Biochemist: A lone phenylalanine sits on a helix in the site we are aiming at, on a type II toxin-antitoxin system RelE/ParE family toxin.

The target is: MSKPVIPRVLAEDDLDRARDHYLATAGTDVAVDFLHDFEKAVTLISRFPETGSPKYGYEPSLAGIRFWPLKKFPFLIFYIETEHQIDVWRVMHSNMDITAGLHDPDSLP

The starting nanobody, numbered sequentially rather than by an antibody scheme, is: EVQLVESGGGVVQPGGSLRLSCVASRITPFISKMAWYRQTPGNQRDWLATIYADGGTKYADSVKGRFTVSRDNAKNTVYLQMNSLRPEDTALYYCRDNIYGYWGQGTLVTVSS

In silico complex, binder last:
Amino acid sequence: MSKPVIPRVLAEDDLDRARDHYLATAGTDVAVDFLHDFEKAVTLISRFPETGSPKYGYEPSLAGIRFWPLKKFPFLIFYIETEHQIDVWRVMHSNMDITAGLHDPDSLP
Amino acid sequence: EVQLVESGGGVVQPGGSLRLSCVASRITPFISKMAWYRQTPGNQRDWLATIYADGGTKYADSVKGRFTVSRDNAKNTVYLQMNSLRPEDTALYYCRDNIYGYWGQGTLVTVSS
């Protein structure tokens, strides 16, 4: 059975910003397409969480982190699998400084 | 695509309590934040509370301490517990899906003596 996928607060904010960006610059159809691309990626993550790239998991504070790229849009889903759920930490544009923005949401002030 | 159905509204005396429910019909592959709003005739919808996927909450100052939002993810349901109700809480109450921005049809709360 697939584990529930839980976006943390910053990831929910990331999604809001990305959706609002596409809504403002490209219209409703593109914004909805972005959200559908995200849903498809999350479905795959929920079924195959170990398949995402562990590229940024070398730091002790990021141990276990993986990412999964969206298929149609230049965004990466950063997530960690726990015993009972999959936490999505961030949804970041691939051009962003990933290491500067990737932090354990529980360790933030 | 997403249907939201609010329920639990009714008529109550000042100082009373009501619990509103919002049931989402579509199952998504992730849990998303939900919000409650209310609207009086001739006015914009006012934000009241947000509940995040991880259970975190935020409240408007006007309802802080009196209203509590909660969720049951297994039932795709969000609740708004309203205590110490006042006549100015009379309104049509809506829940909103944050991701796609859909609204329910609303449930009417009337606070009067």

How do they meet?

Structural biologist: Every structure and binding outcome here is a computer prediction, not a measurement. The binder's CDR1 pairs backbones with target Val5 and lays Phe30 against that phenylalanine, Phe38. CDR2 lies near target Pro7 and Glu12, while CDR3 reaches the helices carrying Leu15, Arg19, Leu35 and Glu39.

Biochemist: Suppose Ala53→Gly + Ile99→Leu go into the binder. What happens to binding?

Structural biologist: It is predicted to improve, and both changes carry forward. Leu99 keeps isoleucine's contacts with target Leu15 and Leu35 and reaches Glu39, though a backbone hydrogen bond to Arg19 goes. Gly53 gives up alanine's contacts with target Pro7 and Glu12. Either change could be responsible.

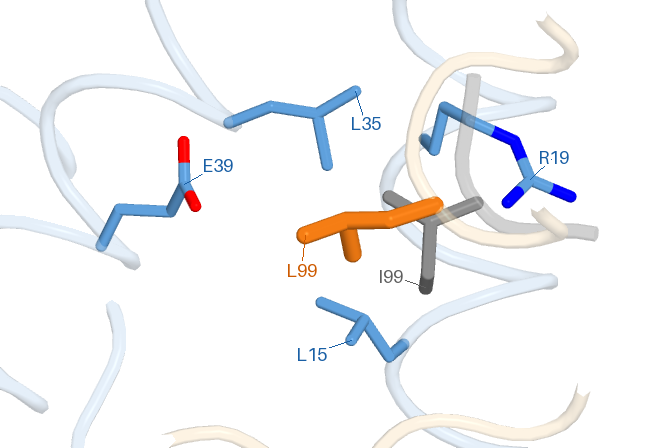
Ile99→Leu near target Leu15, Arg19, Leu35 and Glu39, with the old side chain gray, the new one orange and target residues blue. Each close-up shows one of several predicted models, with close polar atoms joined by dashes; only those that persist from model to model count as bonds in the text.

Biochemist: If the binder carries Gly53→Leu + Asp54→Lys, does binding get stronger?

Structural biologist: No, it is predicted to weaken sharply. Both original CDR2 residues only graze target Ile6, and the candidate cannot be placed reliably. Leucine may crowd the loop, but that is inference.

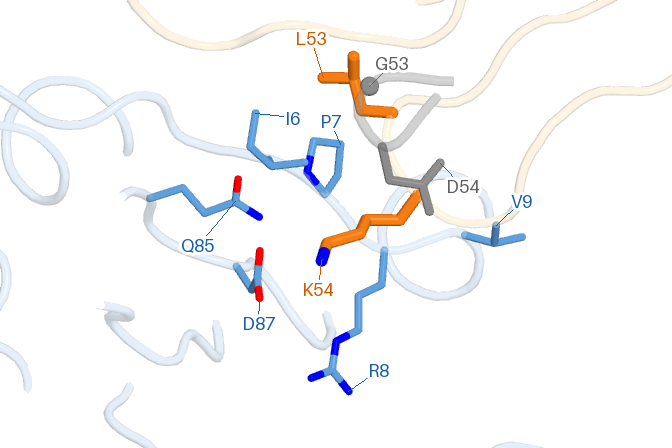
Gly53→Leu + Asp54→Lys near target Ile6, Pro7, Arg8 and Asp87.

Biochemist: Does Lys33→Arg + Gly56→Arg improve recognition of the target?

Structural biologist: No, predicted recognition is about the same, so neither is kept. Arg33 preserves lysine's salt bridge to target Asp16 but loses Glu12. Arg56 touches target Val9, where glycine had no lasting partner.

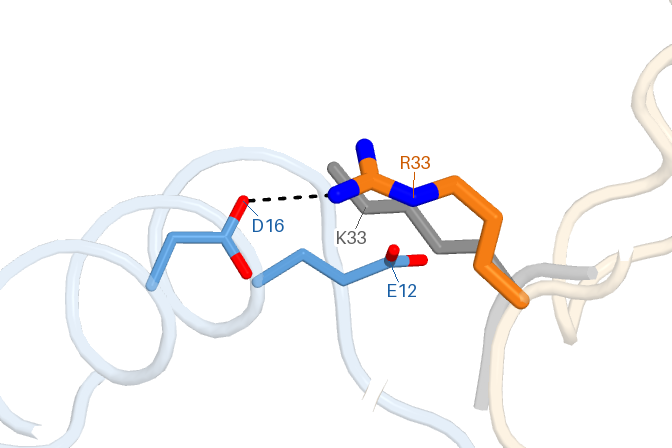
Lys33→Arg beside target Glu12 and Asp16.

Biochemist: Is Ile31→Leu + Tyr100→Asp a stronger binder than the best design so far?

Structural biologist: No, it is modelled as much weaker. Leu31 keeps the backbone pairing with target Val5 and adds Pro4. Tyr100 lies against target Leu35, His36 and Glu39, hydrogen bonding to the last, and aspartate loses all of that. A short acid near a glutamate is the likelier cause.

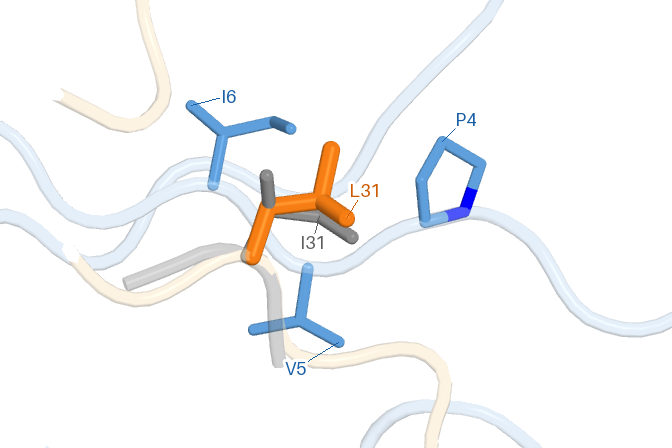
Ile31→Leu beside target Pro4, Val5 and Ile6.

Biochemist: After Gly53→Glu + Leu99→Ile, how well does it bind?

Structural biologist: Far less well in the prediction, with no trustworthy bound arrangement to inspect. The starting design accommodates Ile99, so I suspect Glu53, which would bring bulk and negative charge near target Glu12.

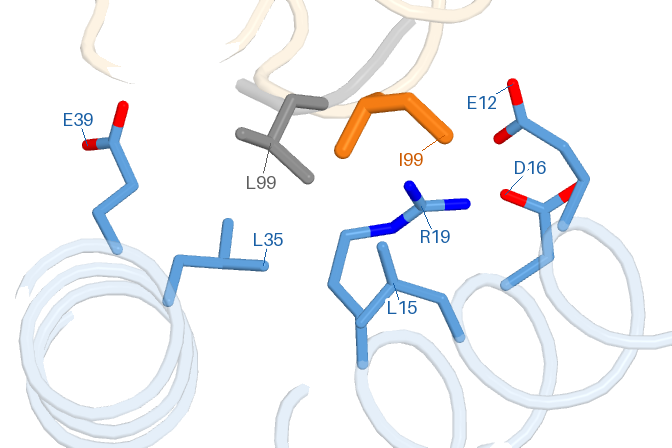
Leu99→Ile, laid onto the earlier design's pose, near target Leu15, Arg19, Leu35 and Glu39.

Biochemist: Can I order Leu99→Ile + Tyr100→Arg without worrying about losing binding?

Structural biologist: No, predicted binding drops. Arg100 forms a salt bridge with target Glu39 but loses the ring's packing against Leu35 and His36. Ile99 regains the backbone bond to target Arg19 while leaving Leu35 and Glu39. A charge pair apparently cannot replace that buried surface.

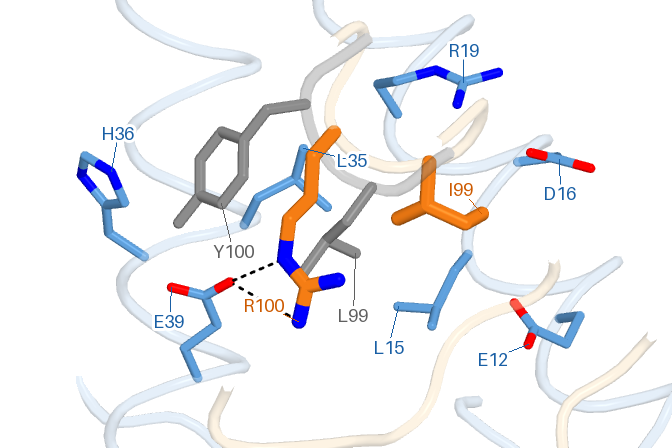
Leu99→Ile + Tyr100→Arg near target Leu15, Arg19, Leu35, His36 and Glu39.

Biochemist: Suppose we introduce Ile31→Thr + Ser32→His. What happens?

Structural biologist: Binding is expected to weaken. Thr31 still engages target Val5 and Ile6, and His32, like serine, only brushes Glu12, so the local contacts explain little. Farther away, binder Asn98 loses its hydrogen bond to target Asp16.

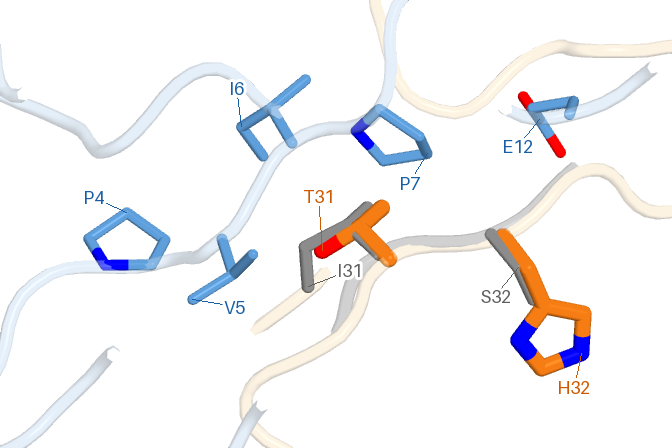
Ile31→Thr + Ser32→His near target Val5, Ile6, Pro7 and Glu12.

Biochemist: With Asn98→Leu + Gly101→Leu, would binding get stronger?

Structural biologist: Yes, it is predicted to strengthen, and this becomes the best design so far. Leu98 gives up asparagine's hydrogen bond to target Asp16 but keeps the backbone bond to Arg19. Leu101 rests against that arginine, where glycine offered nothing steady, plausibly covering its nonpolar stem. Binder Thr28 and Gly53 also gain hydrogen bonds to target Glu39 and Glu12, respectively.

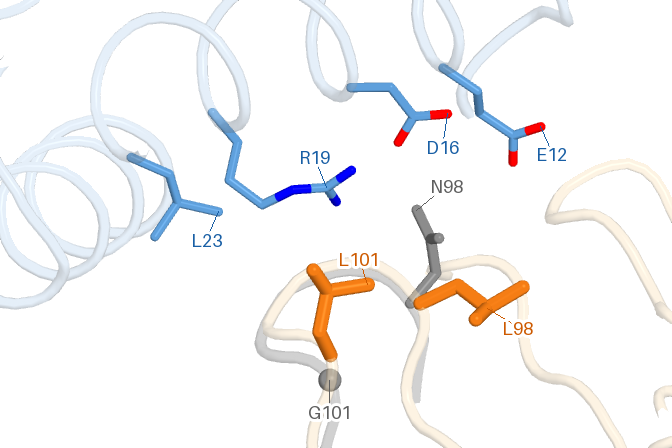
Asn98→Leu + Gly101→Leu near target Glu12, Asp16, Arg19 and Leu23.

Biochemist: Does Gly53→Pro + Asp54→Arg confer better recognition?

Structural biologist: No, computed recognition worsens. Pro53 presses against target Pro7 and Glu12 but loses glycine's backbone hydrogen bond; proline has no amide hydrogen to donate. Arg54 forms a salt bridge with target Asp87, yet sits close to the like-charged Arg8, which may offset the gain.

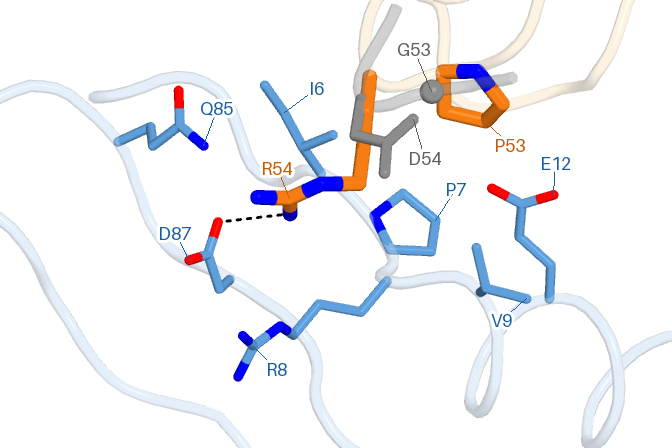
Gly53→Pro + Asp54→Arg near target Pro7, Arg8, Glu12 and Asp87.

Biochemist: Is the Ile31→Glu + Tyr102→Ile candidate stronger than the best design so far?

Structural biologist: No, it is predicted to be weaker. Glu31 keeps the contacts with target Val5 and Ile6 but loses Pro4, while Ile102 loses only tyrosine's faint touch on target Val32. This nonpolar stretch of the target may prefer a hydrophobic neighbor at binder position 31, which would fit the threonine result too.

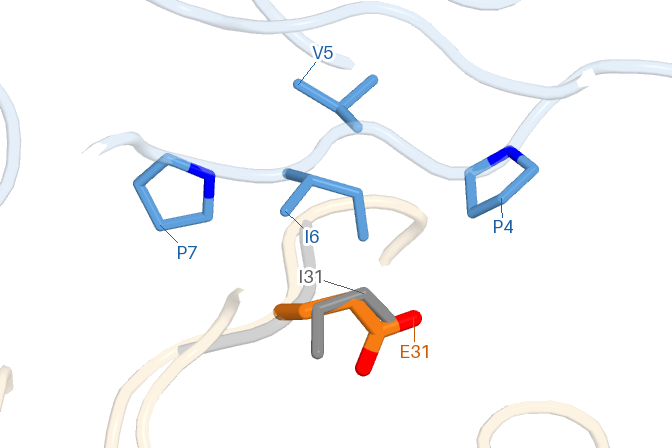
Ile31→Glu beside target Pro4, Val5, Ile6 and Pro7.

Biochemist: After Phe30→Gln + Tyr100→Leu, how does binding fare?

Structural biologist: Much worse in the model, which finds no dependable placement. Phe30 normally nestles among target Val5, Pro7, Leu15, Phe38 and Val42, a greasy patch ill suited to glutamine. The binder's Tyr100 ring goes too, so the blame cannot be divided.

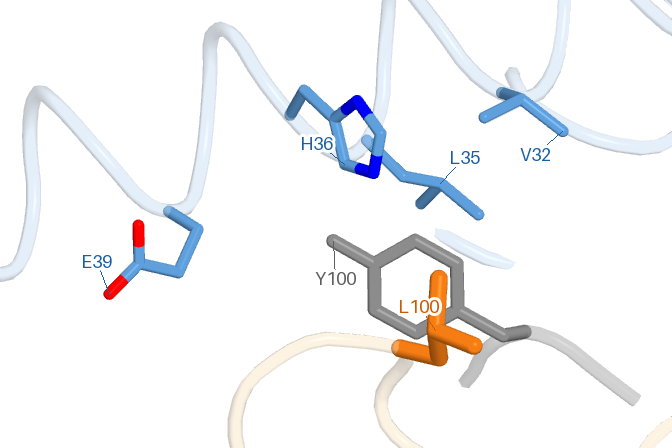
Tyr100→Leu near target Val32, Leu35, His36 and Glu39.

Biochemist: Can I order Thr28→Ser + Leu99→Phe without losing binding?

Structural biologist: Yes, predicted binding holds steady, though neither change carries forward. Ser28 retains a hydroxyl and the hydrogen bond to target Glu39. Phe99 still covers target Leu15 and Leu35, trading Glu39 for Phe38, so there seems to be room for a larger hydrophobe.

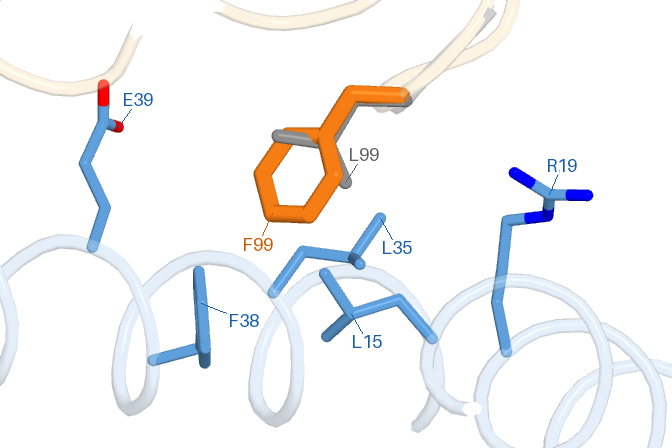
Leu99→Phe among target Leu15, Arg19, Leu35, Phe38 and Glu39.

Biochemist: Suppose Pro29→Ile + Gly53→Trp go in. What happens to binding?

Structural biologist: It is predicted to fall steeply. Ile29 loses proline's contacts with target Val5 and Ser46, and binder Ile31 loses its backbone pairing as well. Trp53 exchanges glycine's hydrogen bond for packing against target Pro7, Glu12 and Leu15. Its bulk may displace CDR1, though removing proline's rigidity could also unsettle that loop.

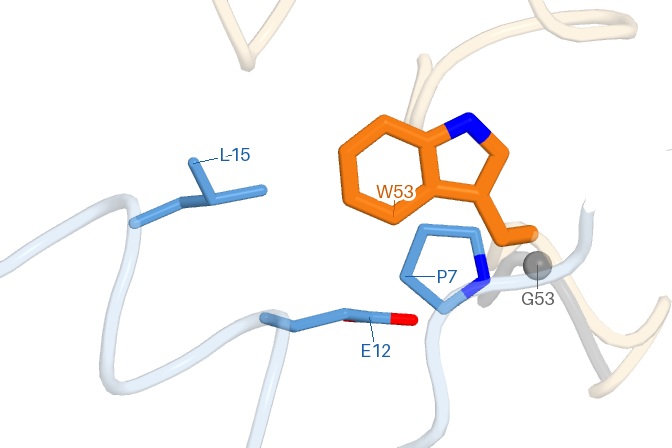
Gly53→Trp beside target Pro7, Glu12 and Leu15.

Biochemist: If it carries Asp54→Leu + Tyr100→Leu, does it bind more strongly?

Structural biologist: No, modelled binding is far weaker. Leu54 settles against target Ile6 and Arg8, where aspartate made only light contact. Leu100 still reaches target Leu35 and Glu39, but lacks tyrosine's His36 contact and hydrogen bond. Hydrophobicity alone seems insufficient there.

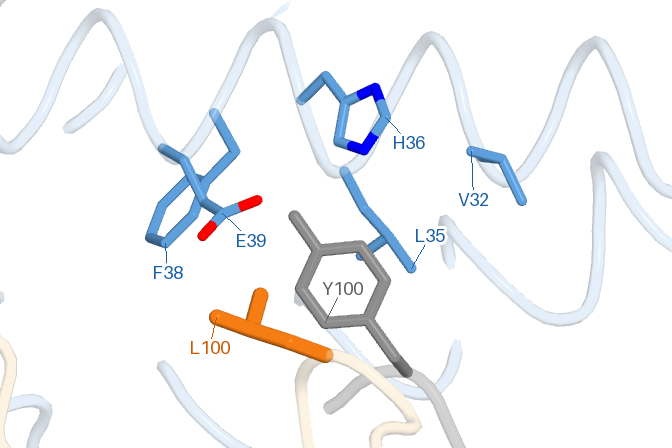
Tyr100→Leu near target Leu35, His36, Phe38 and Glu39.

Biochemist: Does Leu98→Asn + Leu99→Ile improve recognition?

Structural biologist: No, predicted recognition worsens with these two starting residues restored. Asn98 adds a hydrogen bond to target Glu12. Ile99 keeps target Leu15 and gains Phe38, but loses Leu35, Glu39 and Arg19. Isoleucine, branching next to the backbone, may fit less comfortably than leucine.

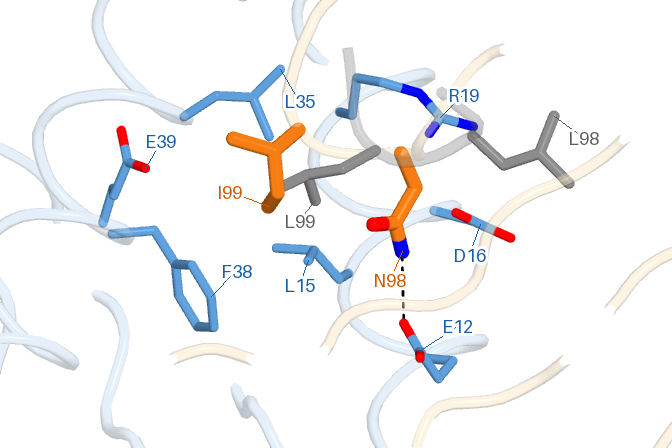
Leu98→Asn + Leu99→Ile near target Glu12, Leu15, Arg19, Leu35 and Phe38.

Biochemist: Is Phe30→Leu + Leu99→Lys stronger than the best design so far?

Structural biologist: No, it is computed to be weaker. Leu30 holds target Pro7, Phe38 and Val42 but misses Val5 and Leu15. Lys99 keeps target Leu35 and Arg19 while losing Leu15 and Glu39. Putting a charge against this hydrophobic surface is probably costly.

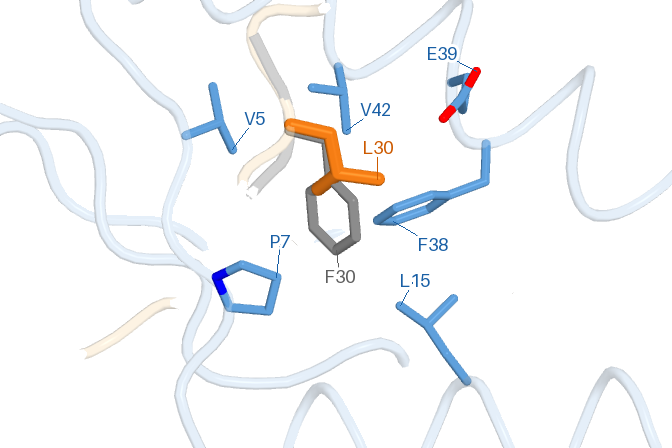
Phe30→Leu among target Val5, Pro7, Leu15, Phe38 and Val42.

Biochemist: After Arg26→Glu + Asp54→Ser, how well does it bind?

Structural biologist: About as well as before, by prediction, and neither change is retained. Glu26 loses arginine's salt bridge to target Glu39, while Ser54, like aspartate, skims target Ile6, Pro7 and Val9. That salt bridge appears to contribute little.

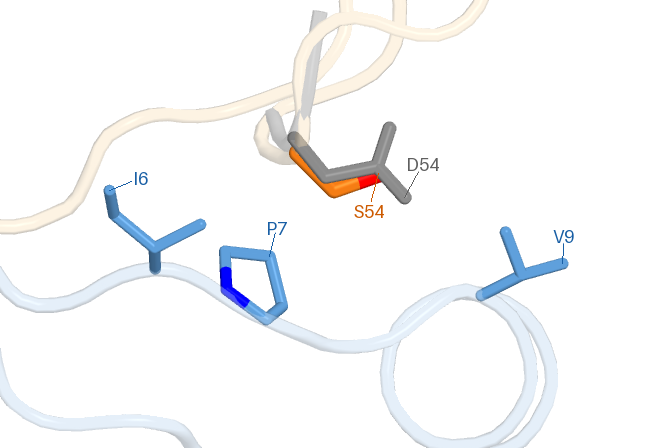
Asp54→Ser beside target Ile6, Pro7 and Val9.

Biochemist: Can I order Lys33→His + Tyr100→Asp without risking binding?

Structural biologist: No, binding is expected to drop heavily, and no reliable complex emerges. Mostly neutral histidine would struggle to replace lysine's salt bridge to target Asp16, and Asp100 again substitutes an acid for the ring beside target Glu39. Both may contribute.

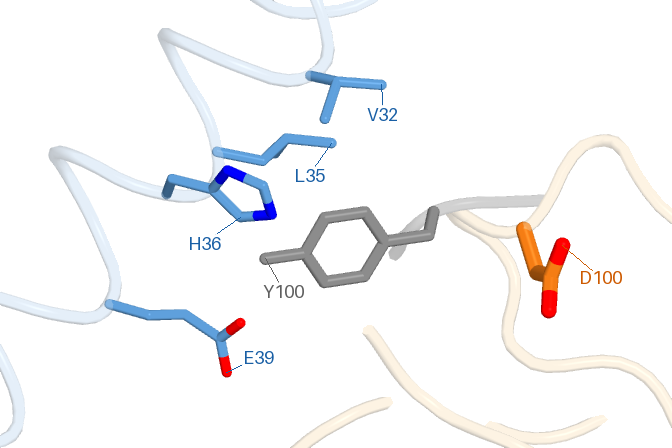
Tyr100→Asp, laid onto the earlier design's pose, near target Val32, Leu35, His36 and Glu39.

Biochemist: Suppose we introduce Phe30→Tyr + Tyr52→Arg. What happens?

Structural biologist: Binding is predicted to improve, and both are kept. Tyr30 holds a ring against target Pro7, Phe38 and Val42, though no longer Val5 or Leu15. Arg52 keeps tyrosine's contact with target Glu12 and adds Val9. Its positive charge may suit that acidic neighborhood, but no salt bridge appears, and neither change can be credited alone.

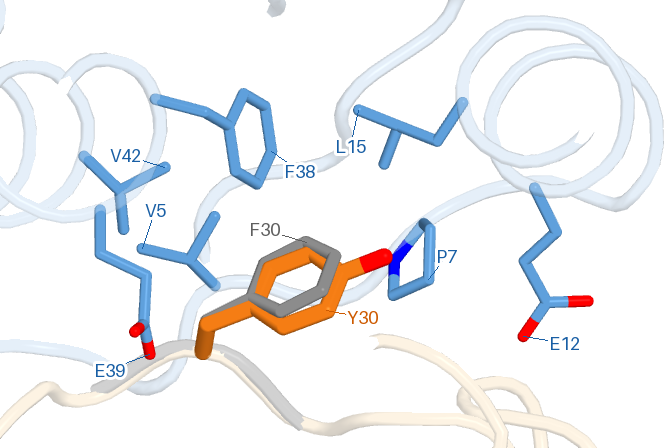
Phe30→Tyr among target Pro7, Glu12, Leu15, Phe38 and Val42.

Biochemist: Which design comes out best overall?

Structural biologist: That one, predicted to bind far better than the start. It carries Phe30→Tyr + Tyr52→Arg + Ala53→Gly + Asn98→Leu + Ile99→Leu + Gly101→Leu.

Its sequence is: EVQLVESGGGVVQPGGSLRLSCVASRITPYISKMAWYRQTPGNQRDWLATIRGDGGTKYADSVKGRFTVSRDNAKNTVYLQMNSLRPEDTALYYCRDLLYLYWGQGTLVTVSS

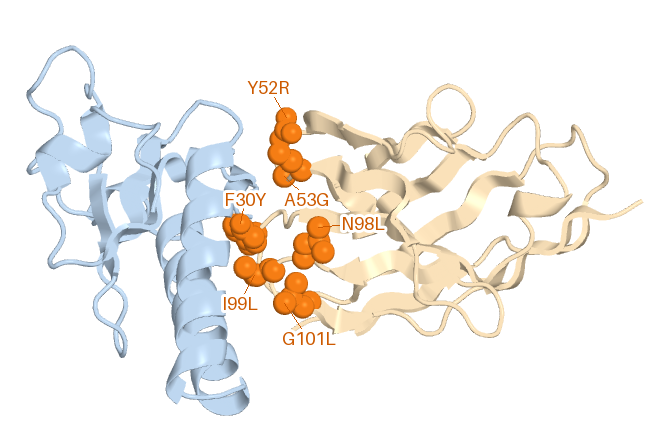
The final complex, with the target pale blue, the binder pale orange and side chains that differ from the start as orange spheres.

Biochemist: So what does this target want from a binder?

Structural biologist: The changes come in pairs, so each position's preference is inferred. The predictions favor two aromatic anchors: phenylalanine or tyrosine at binder position 30, against target Pro7, Phe38 and Val42, and Tyr100, against target Leu35, His36 and Glu39. They favor leucine or phenylalanine at binder position 99, over target Leu15 and Leu35, with leucines at 98 and 101 beside target Arg19.

They also favor keeping binder Pro29 and a hydrophobic residue at 31 along the target's strand, glycine at 53, and positive side chains at 33 and 52 near target Asp16 and Glu12. Binder positions 26, 54 and 56 look more forgiving. What they disfavor is replacing Tyr100, bulk or proline at 53, polar residues at 31, losing the ring at 30, and isoleucine or lysine at 99.